The target was an archaeal cyclic-phosphate processing Receiver domain-containing protein.

Target sequence: MKIYLDDTRTCPQGWTLVMSAELAIDMLKQGAVDTISLDHDLGKNKKTGYDVVKWIEKEVATKGFIPPVIKVHTKNPVGRDNILAAIKNIKRLQEN

Starting nanobody, numbered sequentially along its chain: EVQLVESGGGLVQAGGSLRLSCVASGIDVDLYSMAWYRQPPGNERDWVATIYEDAIVYADSVKGRFTVSRDNAKNTLYLQMNSLEPEDTATYYCWDDGHSIWGQGTLVTVSS

Every structure here, and every verdict on binding, came from computation rather than measurement.

The first candidate combined V29L in CDR1 with Y52H in CDR2. V29 had no stable contact with the target, while Y52 rested against the target's L17. The predicted effect on binding was favorable, and both edits were kept. H52 still met L17, L29 made no lasting contact, and the binder's L31 eased off the target's R9. These contacts don't explain the gain or show which edit supplied it.

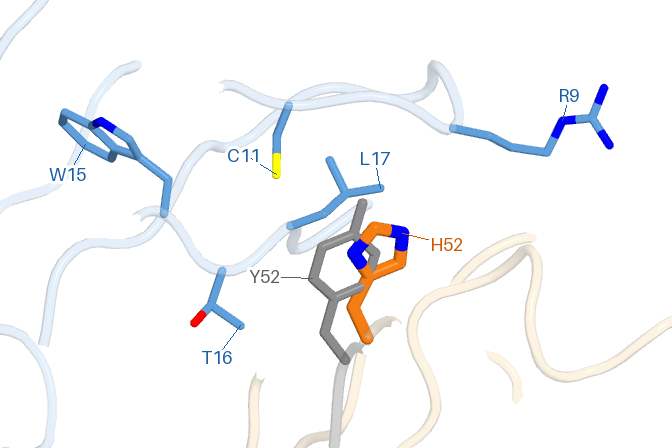
Y52H near target R9, W15, T16 and L17, with the old side chain gray, the new one orange and target residues blue. In every panel, a dashed line is a polar contact in that particular model; only those that persist from model to model count as bonds in the text.

Next, A35I enlarged a CDR1 alanine that sat against the target's L23. It made for a far worse predicted binder. No reliable bound arrangement emerged, perhaps because a branched side chain cannot fit where a methyl group did.

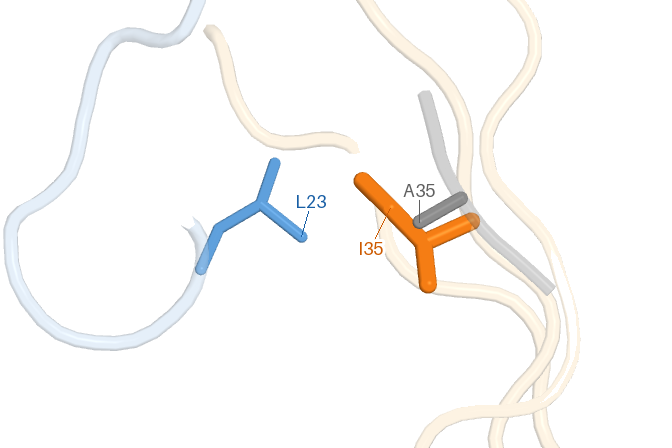
A35I beside target L23.

A55K and S100R changed a CDR2 alanine touching the target's T16 and a CDR3 serine hydrogen-bonded to its K46. Here the pair lowered predicted binding. K55 hydrogen-bonded to the target's backbone at W15, and R100 did so at M19 and L42. R100 also brought a positive charge close to K46, and that repulsion may have outweighed the new bonds.

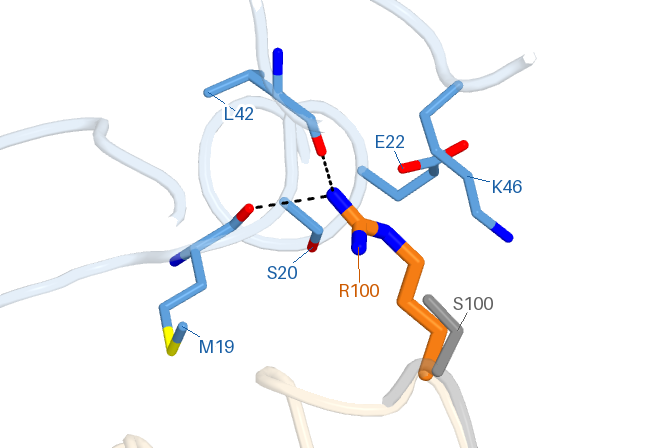
S100R among target M19, S20, L42 and K46.

S100L alone traded the same serine, and its hydrogen bond, for a hydrophobic side chain. In the model, it appeared to leave the nanobody better at binding, and it was carried forward. L100 lay against the target's K46. Lysine has a long hydrocarbon stem beneath its charged tip, which plausibly suited leucine.

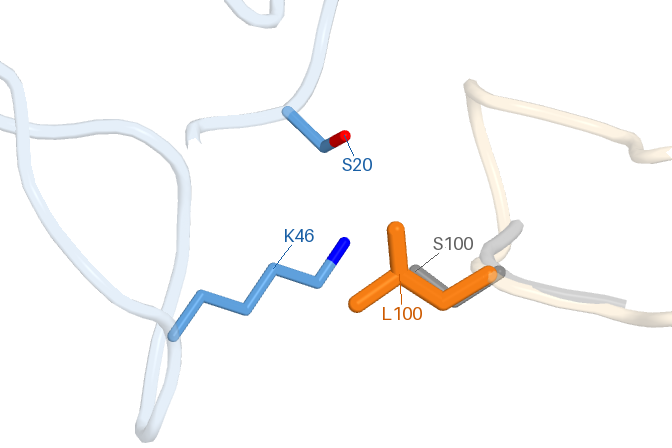
S100L with target S20 and K46.

L31A and A35L came together in CDR1, where L31 grazed the target's R9 and A35 met its L23. With these edits, the nanobody was predicted to rank far below the best design so far. It found no convincing placement. Crowding at position 35 would fit both this result and A35I, though L31A may have contributed.

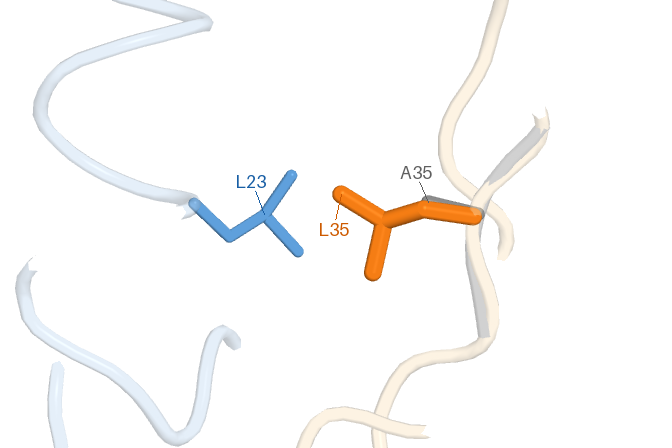
A35L laid onto the earlier design's pose, beside target L23.

Another candidate paired L31W, at that glancing R9 contact, with W95H in CDR3, whose tryptophan only brushed the target's S20 and L23. The model flagged it as probably much looser than the best design so far. Without a dependable complex, added bulk at 31 and lost bulk at 95 both remained possible causes.

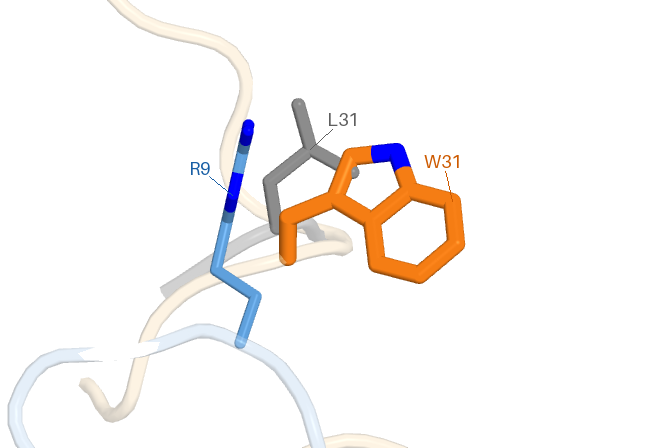
L31W overlaid on the earlier design's pose, near target R9.

S33T and L100K followed. S33, in CDR1, hydrogen-bonded to the backbone of the target's L17 and touched its M19, while L100 leaned on its K46. The computed effect on binding was about neutral, and neither edit was kept. T33 preserved the backbone bond and added packing against L17, probably because threonine retains a hydroxyl. K100 shifted to the target's S20, and the binder's G98 lost its backbone bond to K46, so gains and losses may have cancelled.

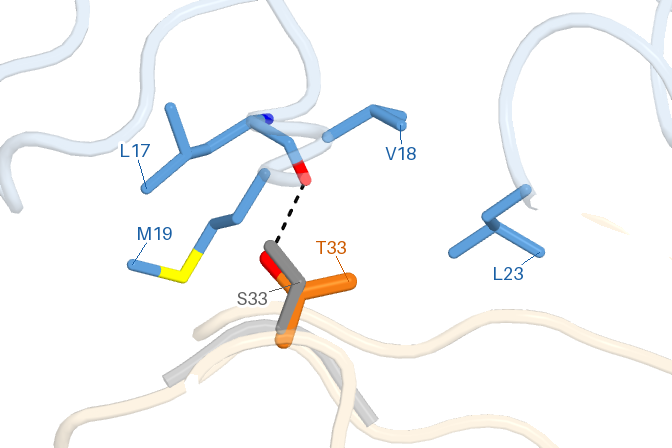
S33T with target L17, V18, M19 and L23.

T50P put proline in place of a CDR2 threonine that contacted the target's M27. The result was a far worse binder in the model. P50 reached both L23 and M27 on the target, but the binder's S33 lost its backbone bond, and Y32 and A55 lost contacts too. Proline restricts the backbone and lacks an amide hydrogen, so it may have distorted the strand.

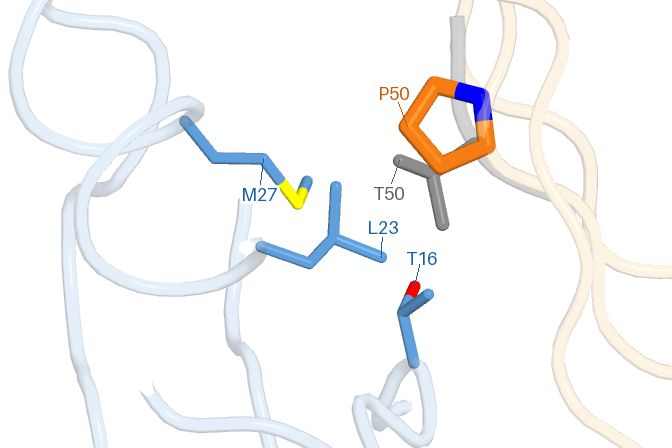
T50P near target T16, L23 and M27.

S33N and L100T revisited the serine bonded to the target's L17 and the leucine against its K46. Together they reduced expected binding. T100 still touched K46 and N33 still touched the target's M19, but the L17 bond disappeared. That loss may have mattered more than a new salt bridge between the binder's D30 and the target's R9.

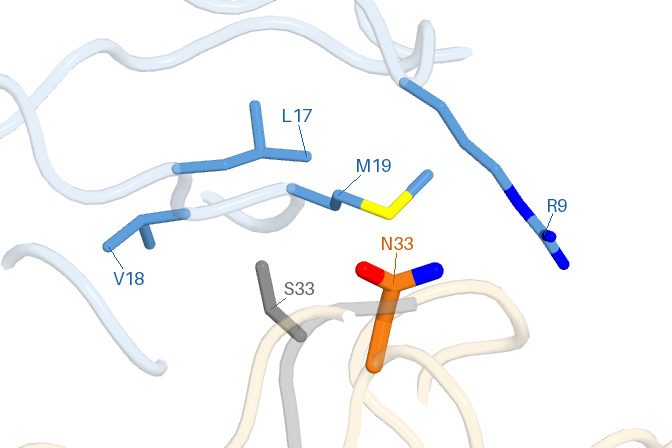
S33N among target R9, L17, V18 and M19.

G98R gave a long, charged side chain to a CDR3 glycine whose backbone hydrogen-bonded to the target's K46. As modelled, it left the nanobody much worse at binding. No trustworthy pose was found; arginine's broad, flat tip may have been hard to accommodate.

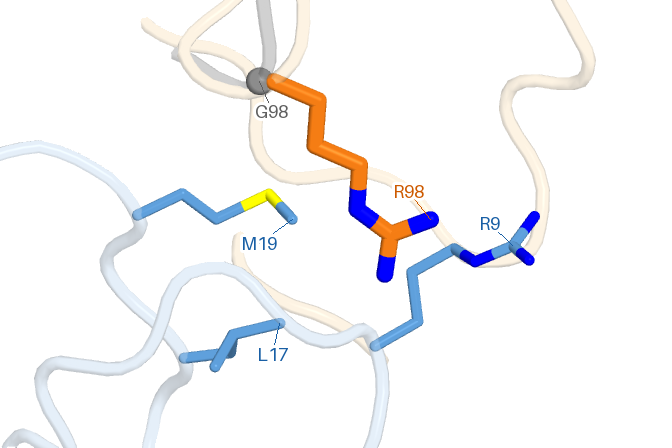
G98R placed on the earlier design's pose, with target R9, L17 and M19.

V57A and D97Y altered two well-connected residues. V57, in CDR2, touched the target's M1, T16 and M27. D97, in CDR3, hydrogen-bonded to the target's backbone at M19 and S20 and to the S20 side chain, while also touching L23. With both edits, predicted binding fell far below that of the best design so far. The complex was too uncertain to interpret, but tyrosine seems unlikely to reproduce the bonds of a compact carboxylate.

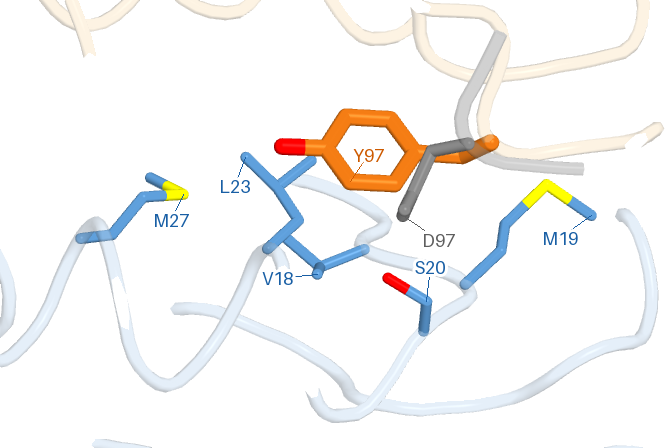
D97Y laid onto the earlier design's pose, near target M19, S20, L23 and M27.

T50V and G98K replaced the threonine against the target's M27 and the glycine bonded to its K46. The prediction marked this candidate as probably tighter, and it became the best design so far. V50 contacted both L23 and M27 on the target, a hydrophobic patch likely to welcome a methyl in place of a hydroxyl. K98 kept the K46 bond, lay along the target's M19, and reached its D7 with a salt bridge and a hydrogen bond to the backbone. Lysine's slimmer tip may fit where arginine's did not, though neither edit can take sole credit.

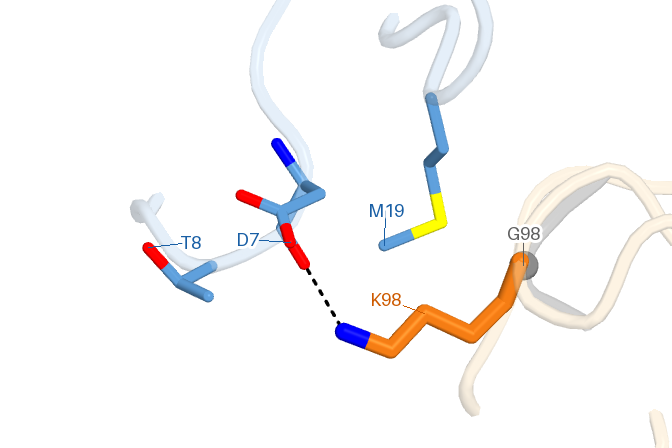
G98K with target D7, T8 and M19.

D97E and L100Q lengthened the aspartate bonded to the target's M19 and S20 and put a polar residue beside its K46. Their predicted effect on binding was strongly unfavorable. E97 kept the aspartate's bonds, and Q100 hydrogen-bonded to the target's E22, but the binder's S33 and A35 lost their contacts. The longer acid may have held on by pushing CDR1 away.

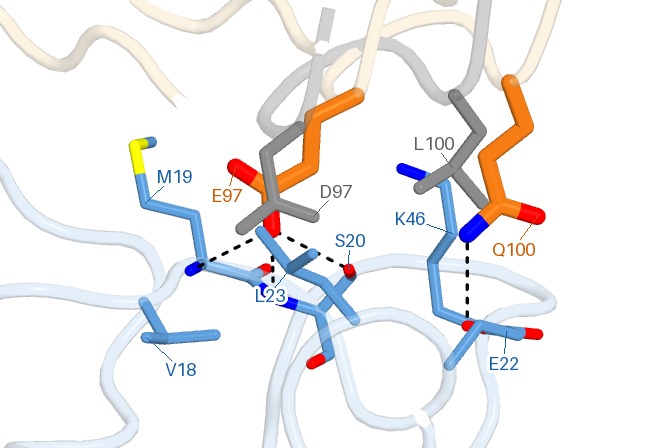
D97E and L100Q among target M19, S20, E22, L23 and K46.

L100W placed a large aromatic ring where leucine met the target's K46. It made for a much poorer predicted binder. W100 spread across the target's S20, E22 and K46, while the binder's K98 lost its backbone bond to K46. The extra bulk probably disturbed the CDR3 loop.

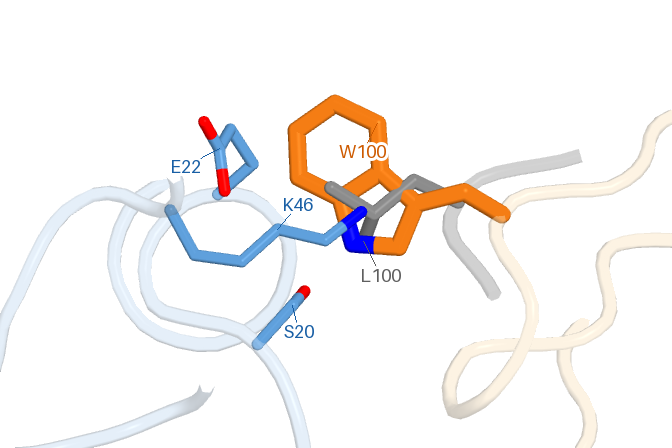
L100W beside target S20, E22 and K46.

S33D introduced an acid at the serine bonded to the target's L17 backbone. Here computed binding dropped sharply. D33 formed a salt bridge with the target's R9 but gave up L17 and M19, and the binder's A35 and W47 came off the target's L23. As with asparagine, a new salt bridge apparently could not replace the hydroxyl's bond and the nearby packing.

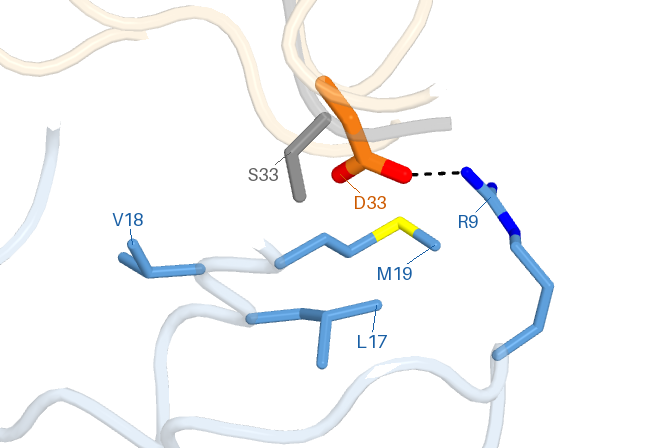
S33D near target R9, L17, V18 and M19.

V50T and D97E restored threonine against the target's L23 and M27 and again lengthened the acid at its M19 and S20. In the model, they left the nanobody far worse at binding. No credible pose emerged. Since earlier designs had tolerated T50, glutamate was the likelier cause.

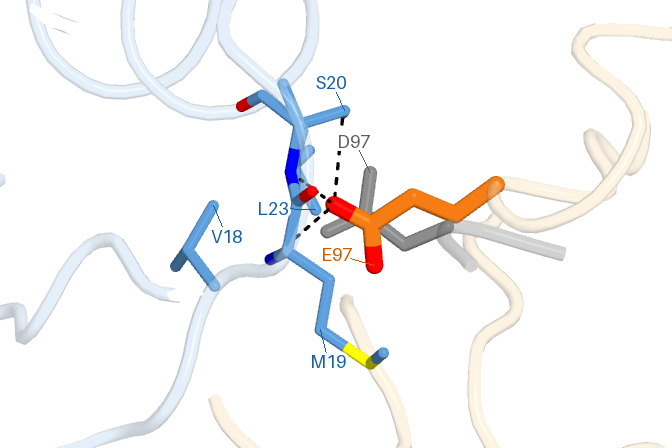
D97E with target V18, M19, S20 and L23.

A55L and D97M enlarged the alanine on the target's T16 and made the residue bonded to its M19 and S20 nonpolar. With this pair, the nanobody was expected to rank far below the best design so far. Its placement was uncertain. Methionine cannot match aspartate's hydrogen bonds, a plausible cause, although A55L was never tested alone.

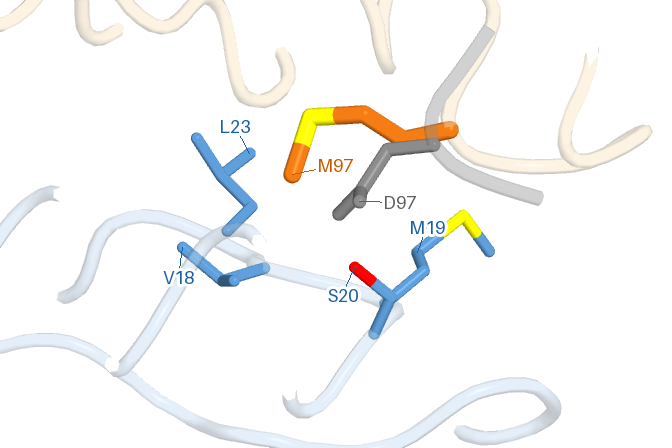
D97M overlaid on the earlier design's pose, near target M19, S20 and L23.

D97Y then changed that same hydrogen-bonding aspartate by itself. It was flagged as probably far looser in predicted binding. Again there was no reliable complex, and with the binder's V57 intact, the tyrosine substitution was evidently enough to cause the drop.

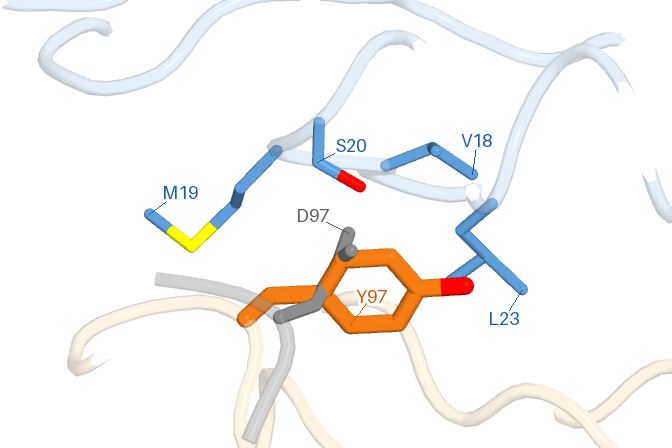
D97Y set on the earlier design's pose, with target V18, M19, S20 and L23.

H52N and A55G trimmed two CDR2 residues that rested on the target's L17 and T16, respectively. The modelled effect on binding was heavily unfavorable. The nanobody shifted: N52 hydrogen-bonded to the target's D7 backbone, G55 held no stable contact, and L100 left the target's K46. The original packing may have helped set the binder's orientation.

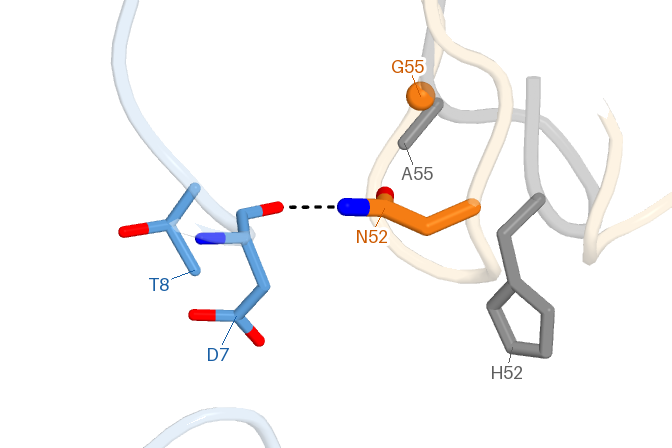
H52N and A55G near target D7 and T8, with the old binder laid onto the new pose.

The best design overall was the candidate that added T50V and G98K to V29L, Y52H and S100L. It was predicted to bind far better than the start, with a confidently modelled interface.

Final sequence: EVQLVESGGGLVQAGGSLRLSCVASGIDLDLYSMAWYRQPPGNERDWVAVIHEDAIVYADSVKGRFTVSRDNAKNTLYLQMNSLEPEDTATYYCWDDKHLIWGQGTLVTVSS

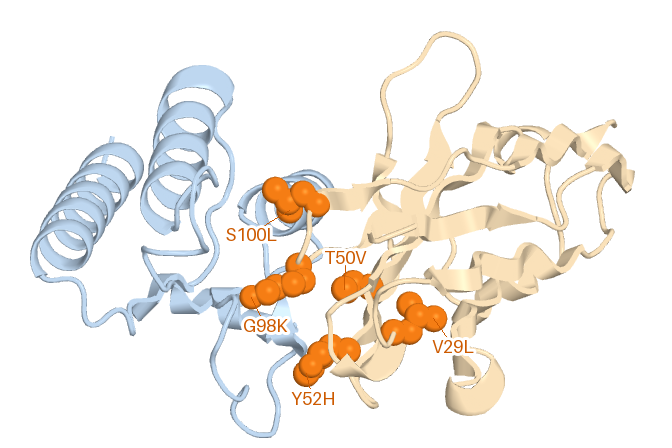
The whole final complex, with the target pale blue, the binder pale orange and side chains that differ from the start as orange spheres.

For this target, the predictions favor short polar side chains that hydrogen-bond to its backbone: aspartate at binder position 97 for M19 and S20, and serine, or possibly threonine, at 33 for L17. The target's L23 and M27 patch is best covered by the binder's small A35, hydrophobic V50 and framework aromatics Y37 and W47, with Y37 also bonding to the target's D26, though neither aromatic was varied. Around the edge, the favored design keeps the packing of its Y32, H52, A55 and V57, with lysine at 98 reaching the target's D7 and leucine at 100 against its K46.

The predictions argue against replacing the binder's D97, enlarging A35, removing the hydroxyl at 33, or trimming 52 and 55 together. They also disfavor proline at 50, arginine at 98 and tryptophan at 100. New contacts generally did not pay when they came at the cost of existing backbone hydrogen bonds.